User: The target is the Enterobacteriaceae transcriptional regulator YneJ, possibly one domain of it: MDLTQLEMFNAVAEAGSITQAAAIVHRVPSNLTTRLRQLETELGVDLFIRENQRLRLSPAGHNFLRYSQQFSR

The starting antibody Fv, numbered sequentially along its heavy (HC) and light (LC) chains, is: VH: QLQLQESGPGLVKPSETLTLTCTVSGGSSSYIFVKHVWIRQPPGKGLEWIGHIIPGIGTNYNPSLKSRVTVSVDTSKNQFSLKLNSVAATDTALYYCARHDLWSEYYDQEIWGQGTLVTVSS VL: QSALTQPASVSGSPGQSITISCTGTSSDLGDYNPVSWYQQHPGKAPELMIYKDSNRPSGVSDRFSGSKSGNTASLTISGLQAEDEADYYCSSDTDDYPEVFGGGTKLTVL

Co-folded model of the target and the binder:
């Protein structure tokens, strides 16, 4: 886990969309999907849930966001 | 140097609850993004993941054990614990605790305890 | 039965190279499922030899190398030595849950 993954996570959490977050961090959407799936697998928890075709934070995702924002600054 | 030591009963009766504690001693790394893991190994058999906790973030458990298992952490005591309810003879195993810092700088520092044998016998 | 398949045993002579395989499904051992390898000597705890498919921890000999192709991970030990005789386990953080272990492989050095 590294700062790049935290920045990608923060962008998706804010935007609620992989495509929008990818534009914000200047990456292709498939790269974000890959890196965030790797992050969730590494943690062994889901950080996002899909609801009505939108990404929302899981309970673990909300907790992770607090730490991720502190480390990314 | 970080070191892990399992502690708890060596003998537990069927249907009772097994409680094990892992004490972390020595230096420290980040407590953020650290997996606290329990693994077991039945005598003469392979390794089986039981579950883990990342403090403040979440837990995950082996689906075969999920209904009976709880992992917890007490950071003030540098300890984490395994609780396994309703034990049976098939829960007889060597129980390991492990600690894995997921931050890239420390990722290669996965530390295991020596293991503690738990026998379930009537 | 383990979700990850390893050979029960492999053998080699000192100085040779050997490879231990670990095979799973695409959901158990695919592109997003990092594989680790562990060495376990009798009466000892497992030690991490390879993480994230191909990385060696500090202090692990470069005689140990890991790779992954398709749904098969491989541990290769070059320049085989008597002290390499041990049990070897692969593990994967699968799509369903993390740290699924293979059944283990006994390496014998002849």
């Amino acid at each position: 886990m590294d700062l790049t993954q935290l920045e990608m996570f923060n962008a998706v959490a804010e935007a609620g969309s992989i495509t929008q977050a990818a534009a914000i961090v200047h990456r292709v959407p498939s790269n974000l999907t890959t890196r965030l799936r790797q992050l969730e697998t590494e943690l062994g928890v889901d950080l996002f849930i899909r609801e009505n075709q939108r990404l929302r934070l899981s309970p673990a995702g909300h907790n992770f966001l607090r730490y991720s924002q502190q480390f990314s600054r | 140097q970080l070191q892990l030591q399992e502690s708890g009963p060596g003998l537990v009766k069927p249907s009772e609850t097994l409680t094990l504690t892992c004490t972390v001693s020595g230096g420290s790394s980040s407590y953020i993004f650290v997996k606290h893991v329990w693994i077991r190994q039945p005598p003469g058999k392979g390794l089986e993941w039981i579950g883990h906790i990342i403090p403040g973030i979440g837990t995950n458990y082996n689906p075969s054990l999920k209904s009976r298992v709880t992992v917890s952490v007490d950071t003030s005591k540098n300890q984490f614990s395994l609780k396994l309810n309703s034990v049976a003879a098939t829960d007889t195993a060597l129980y390991y605790c492990a600690r894995h810092d997921l931050w890239s700088e420390y990722y290669d520092q996965e530390i295991w305890g020596q293991g503690t044998l738990v026998t379930v016998s009537s | 039965q383990s979700a990850l398949t390893q050979p029960a045993s492999v053998s080699g002579s000192p100085g040779q190279s050997i490879t231990i395989s670990c095979t799973g499904t695409s959901s158990d051992l695919g592109d997003y499922n990092p594989v680790s390898w562990y060495q376990q000597h009798p009466g000892k705890a497992p030690e991490l030899m390879i993480y994230k498919d191909s990385n060696r921890p500090s202090g692990v000999s470069d005689r140990f190398s890991g790779s992954k192709s398709g749904n098969t991970a491989s541990l290769t030990i070059s320049g085989l030595q008597a002290e390499d005789e041990a049990d070897y386990y692969c593990s994967s953080d699968t799509d369903d849950y993390p740290e699924v272990f293979g059944g283990g492989t006994k390496l014998t050095v002849l």

Expert: Every structure and binding outcome here is predicted rather than measured.

User: The first step is HC I32L + HC I54L + LC P98G. HC I32 rests against target Y67 and F71, HC I54 against target L43, and LC P98 against target G44. Does the variant bind less or more avidly than the start, our reference?

Expert: Far less avidly, by prediction, with no reliable binding pose. Reshaping two hydrophobic contacts while loosening a loop may spoil the fit. The reference changes only when a variant beats it.

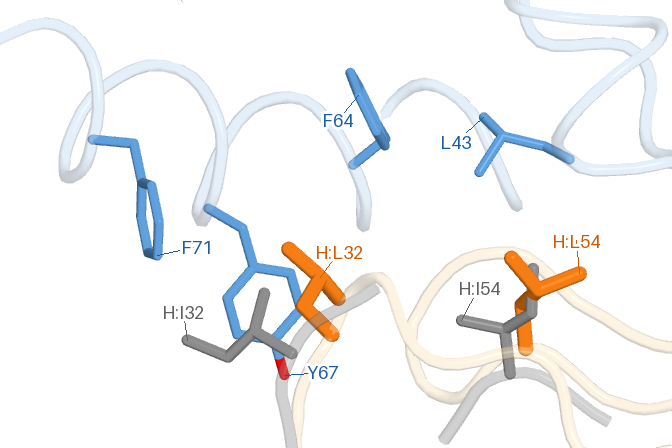
HC I32L + HC I54L overlaid on the reference pose by target L43, F64, Y67 and F71, with old side chains gray, new ones orange and target residues blue. These views use one predicted model apiece and draw its polar contacts as dashes; only those that persist from model to model count as bonds in the text.

User: HC S104 makes a backbone-to-backbone hydrogen bond with target M1. What happens to binding with HC I32F + HC S104F?

Expert: Predicted binding drops sharply, and the pose is uncertain. Two added rings may crowd the site.

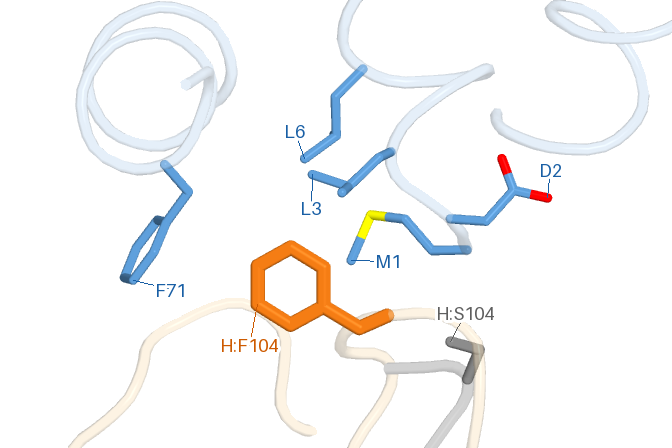
HC S104F beside target M1, D2, L3, L6 and F71.

User: Would HC F33Y + LC K52T hurt? HC F33 nestles among target M1, F64, Y67 and F71, and LC K52 forms a salt bridge with target E42.

Expert: Yes, it's predicted to hurt badly, leaving no dependable pose. Burying a hydroxyl or removing the charge pair could each be costly.

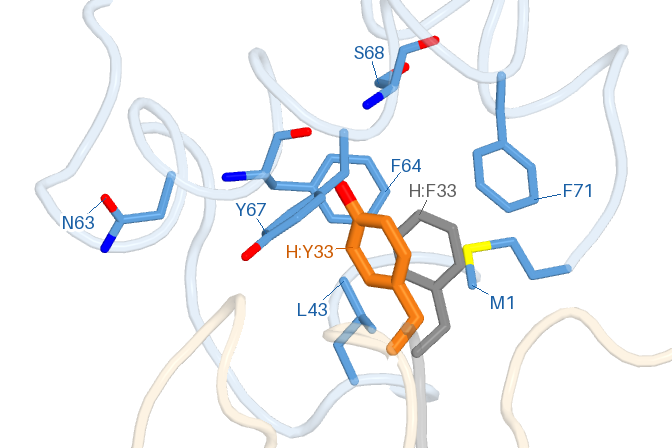
HC F33Y overlaid on the reference pose near target M1, F64, Y67 and F71.

User: Is HC T59S + HC L102I + LC D31I neutral? HC L102 touches target M1, E42 and L43 and hydrogen-bonds to M1's backbone. HC T59 and LC D31 only graze target V45 and Q38, respectively.

Expert: No, it's modelled as very detrimental, with no settled pose. Branching nearer the backbone at HC 102 may fit poorly, but that change isn't isolated.

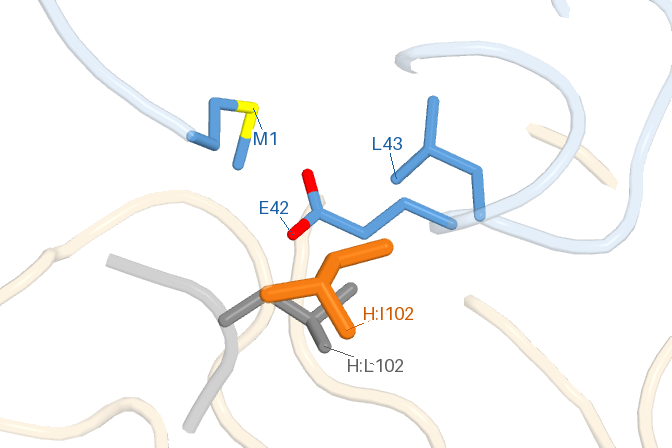
HC L102I overlaid on the reference pose by target M1, E42 and L43.

User: Any benefit from changing that same leucine alone, with HC L102Y?

Expert: None, it's a large predicted liability, and the pose is unreliable. Tyrosine is probably too bulky for the space leucine fills.

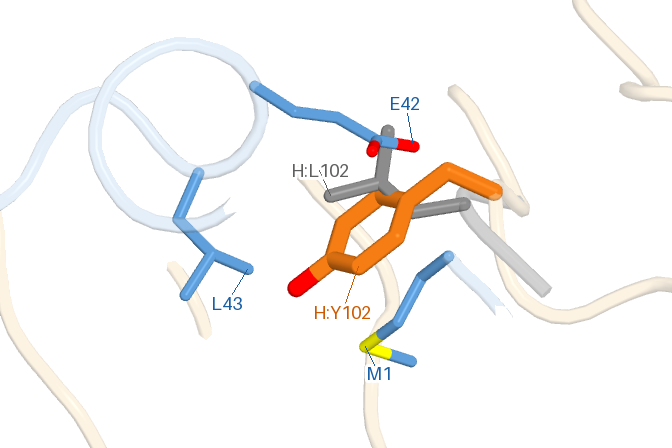
HC L102Y beside target M1, E42 and L43.

User: Does HC I32L alone, at the contact with target Y67 and F71, bind less or more avidly?

Expert: Less avidly, the prediction says, without a clear pose. Leucine is similarly hydrophobic, so shape seems to matter against these rings.

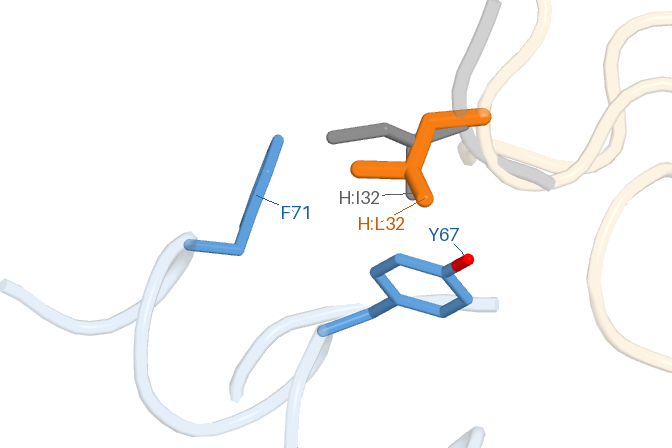
HC I32L beside target Y67 and F71.

User: HC H52 hydrogen-bonds to target L43's backbone and touches G44, while HC I57 lies against target F64 and Y67. What happens with HC H52T + HC I57G?

Expert: Computed binding falls steeply, and no convincing pose emerges. Both replacements are smaller, probably stripping contacts from CDR-H2.

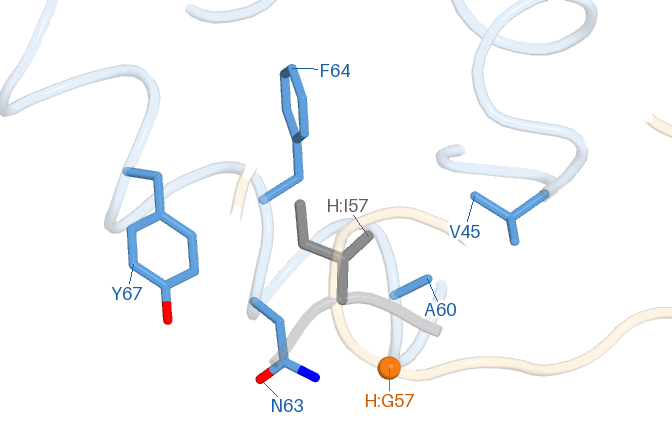
HC I57G overlaid on the reference pose near target N63, F64 and Y67.

User: Would HC I54A, trimming a side chain that meets target L43, hurt?

Expert: Yes, it's expected to. Alanine makes no consistent contact, and HC F33 loses target Y67. The larger side chain may support neighbouring packing.

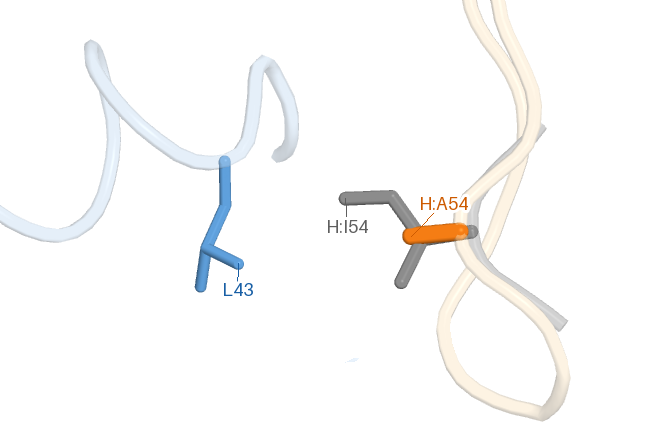
HC I54A beside target L43.

User: Is HC I54A + HC G56Y + HC S104K neutral? Besides those contacts with target L43 and M1, it involves HC G56, which skims target N63, R66 and Y67.

Expert: No, it's predicted to be severely detrimental, with the pose unresolved. HC I54A is already unfavorable, and the two bulkier residues may add crowding.

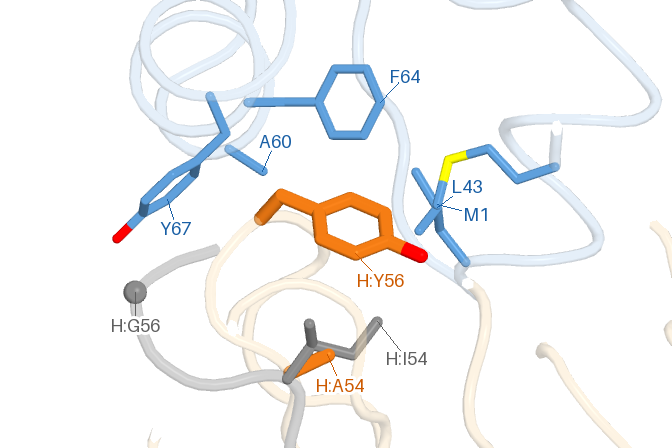
HC G56Y + HC I54A overlaid on the reference pose near target L43, F64 and Y67.

User: Any benefit from HC I32M + HC F33Y + HC K35H? The first two positions face the target's aromatic patch, while HC K35 hydrogen-bonds to target E42's backbone and touches L43.

Expert: None, it's a major modelled liability with no trustworthy pose. Both variants containing HC F33Y fare badly, though neither isolates it.

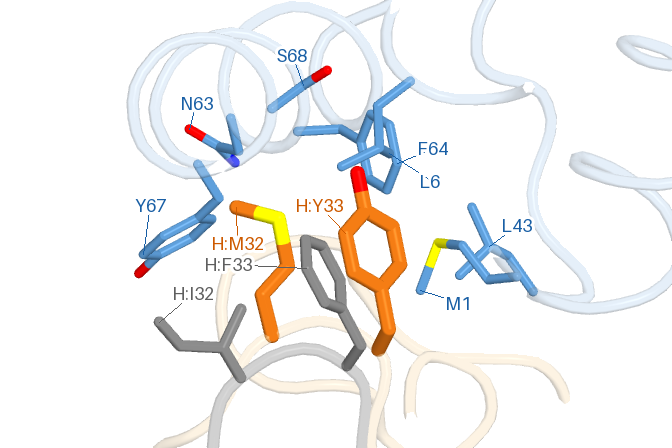
HC F33Y + HC I32M overlaid on the reference pose near target M1, F64 and Y67.

User: Does HC I54L + HC W103L + LC E99Y bind less or more avidly? HC I54 meets target L43, HC W103 spans target M1, D2, L3, L6 and F71, and LC E99 has no regular partner.

Expert: More avidly, by prediction, so this becomes the reference. HC L54 reaches target V45 as well as L43, HC L103 keeps only target M1 and F71, and LC Y99 stays unengaged. HC S104 loses its backbone bond. The leucines may fit more comfortably, but no single change can take the credit.

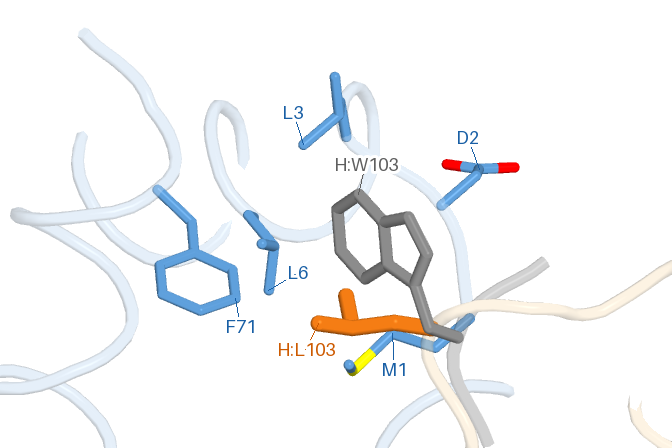
HC W103L beside target M1, D2, L3, L6 and F71.

User: HC G58 just brushes target V45. What happens with HC G58A?

Expert: Predicted binding increases, and the change is kept. HC A58 sits against target V45, HC G56 gains a backbone hydrogen bond to target N63, and HC I57 also reaches N63. HC H52 loses target L43 and G44, and HC L54 loses target V45. The methyl probably fills a small gap and resettles the loop.

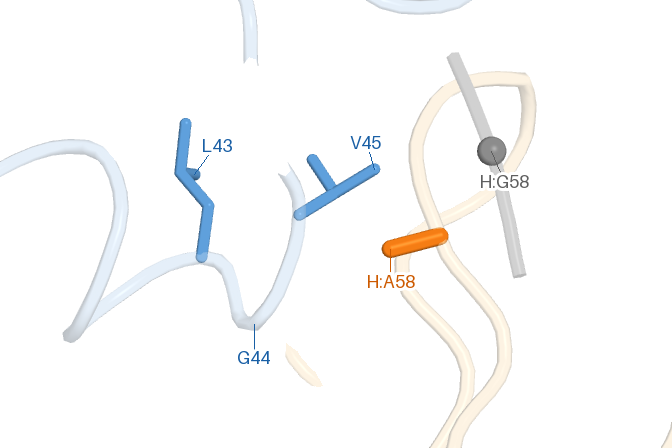
HC G58A beside target L43, G44 and V45.

User: Would HC I32L + HC L103F hurt? HC I32 now touches target Y67, and HC L103 target M1 and F71.

Expert: Yes, it's predicted to hurt. HC L32 adds target F71, but HC F103 loses target M1. That loss may matter, though HC I32L is also unfavorable alone in the starting design.

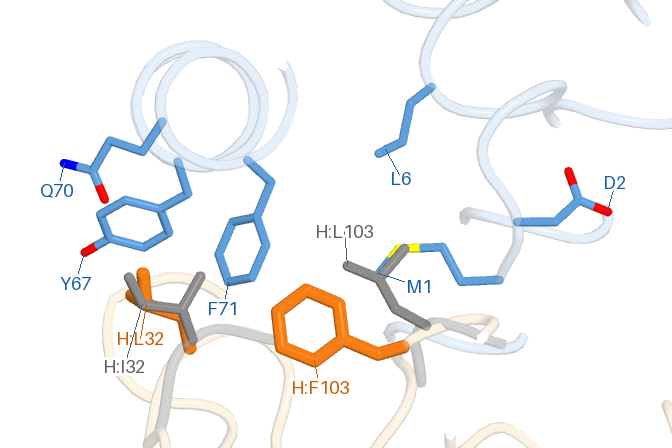
HC L103F + HC I32L near target M1, Y67 and F71.

User: Is HC L103F + HC Q109I + LC L29I neutral? Of these, only HC L103 consistently touches the target, at M1 and F71.

Expert: No, it's computed to be detrimental. HC F103 covers target M1, D2, L3, L6 and F71, as tryptophan does at the start, while LC Y32 loses target T34 and R37. A ring here may shift the binder unfavorably, although phenylalanine never appears alone.

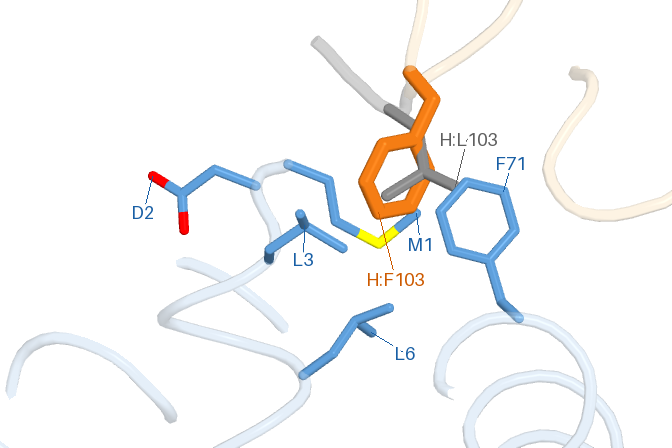
HC L103F beside target M1, D2, L3, L6 and F71.

User: Any benefit from HC G56S + HC I57P + LC D93S? HC G56 bonds to target N63, HC I57 lies on target N63, F64 and Y67, and LC D93 meets target T41 and E42.

Expert: None, it's a heavy predicted liability, with the pose in doubt. Losing glycine and adding proline may distort CDR-H2.

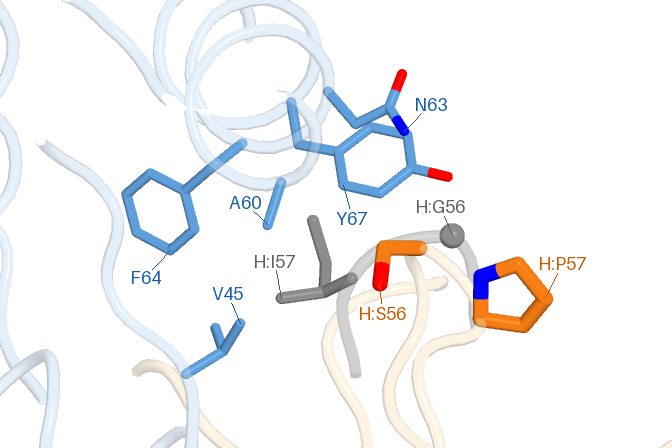
HC G56S + HC I57P overlaid on the reference pose near target N63, F64 and Y67.

User: Does HC Y107N + HC Q109I bind less or more avidly? Neither position has a stable target contact in the reference.

Expert: More avidly, the prediction says, so both changes are kept. HC N107 hydrogen-bonds to target E42, while HC I109 remains unengaged. HC F33 gains target L6, and HC P55 a backbone hydrogen bond to target Y67. HC L54 loses target L43, HC L102 its backbone bond, and LC Y32 target T34. A compact amide plausibly suits the glutamate, though HC Q109I may contribute.

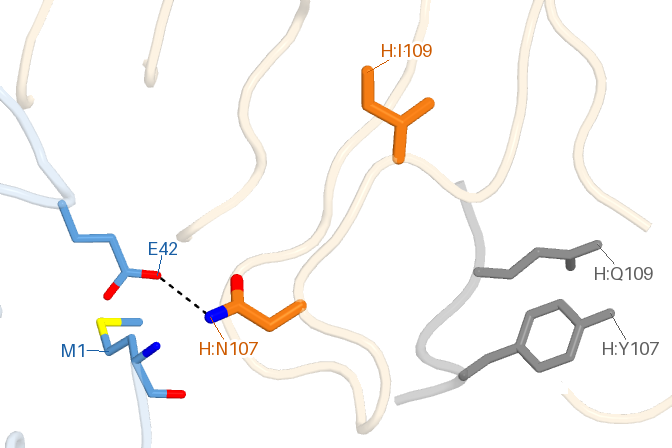
HC Y107N + HC Q109I by target M1 and E42, with the previous binder overlaid on the new pose.

User: Which design is best overall?

Expert: The one carrying HC I54L + HC G58A + HC W103L + HC Y107N + HC Q109I + LC E99Y. It has a confidently modelled interface and is predicted to bind far better than the start: VH: QLQLQESGPGLVKPSETLTLTCTVSGGSSSYIFVKHVWIRQPPGKGLEWIGHILPGIATNYNPSLKSRVTVSVDTSKNQFSLKLNSVAATDTALYYCARHDLLSEYNDIEIWGQGTLVTVSS VL: QSALTQPASVSGSPGQSITISCTGTSSDLGDYNPVSWYQQHPGKAPELMIYKDSNRPSGVSDRFSGSKSGNTASLTISGLQAEDEADYYCSSDTDDYPYVFGGGTKLTVL

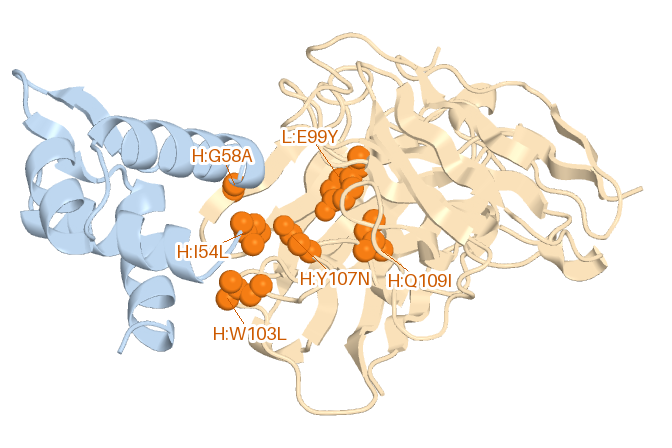
The final complex, with the target pale blue, the binder pale orange and changed side chains as orange spheres.

User: What does this target want from a binder?

Expert: The predictions favor closely fitted hydrophobic side chains against target M1, F64, Y67 and F71: phenylalanine at HC 33, isoleucine at HC 32 and 57, and leucine at HC 102 and 103. They also favor alanine at HC 58, against target V45. Hydrogen bonds surround this core, from HC K35 and N107 to target E42, HC N60 to target G44, and the HC P55 and G56 backbones to target Y67 and N63.

Single changes argue against leucine at HC 32, alanine at HC 54 and especially tyrosine at HC 102. Combined changes suggest, less firmly, avoiding tyrosine at HC 33, rings at HC 103, bulk at HC 104, and replacing HC G56 or I57.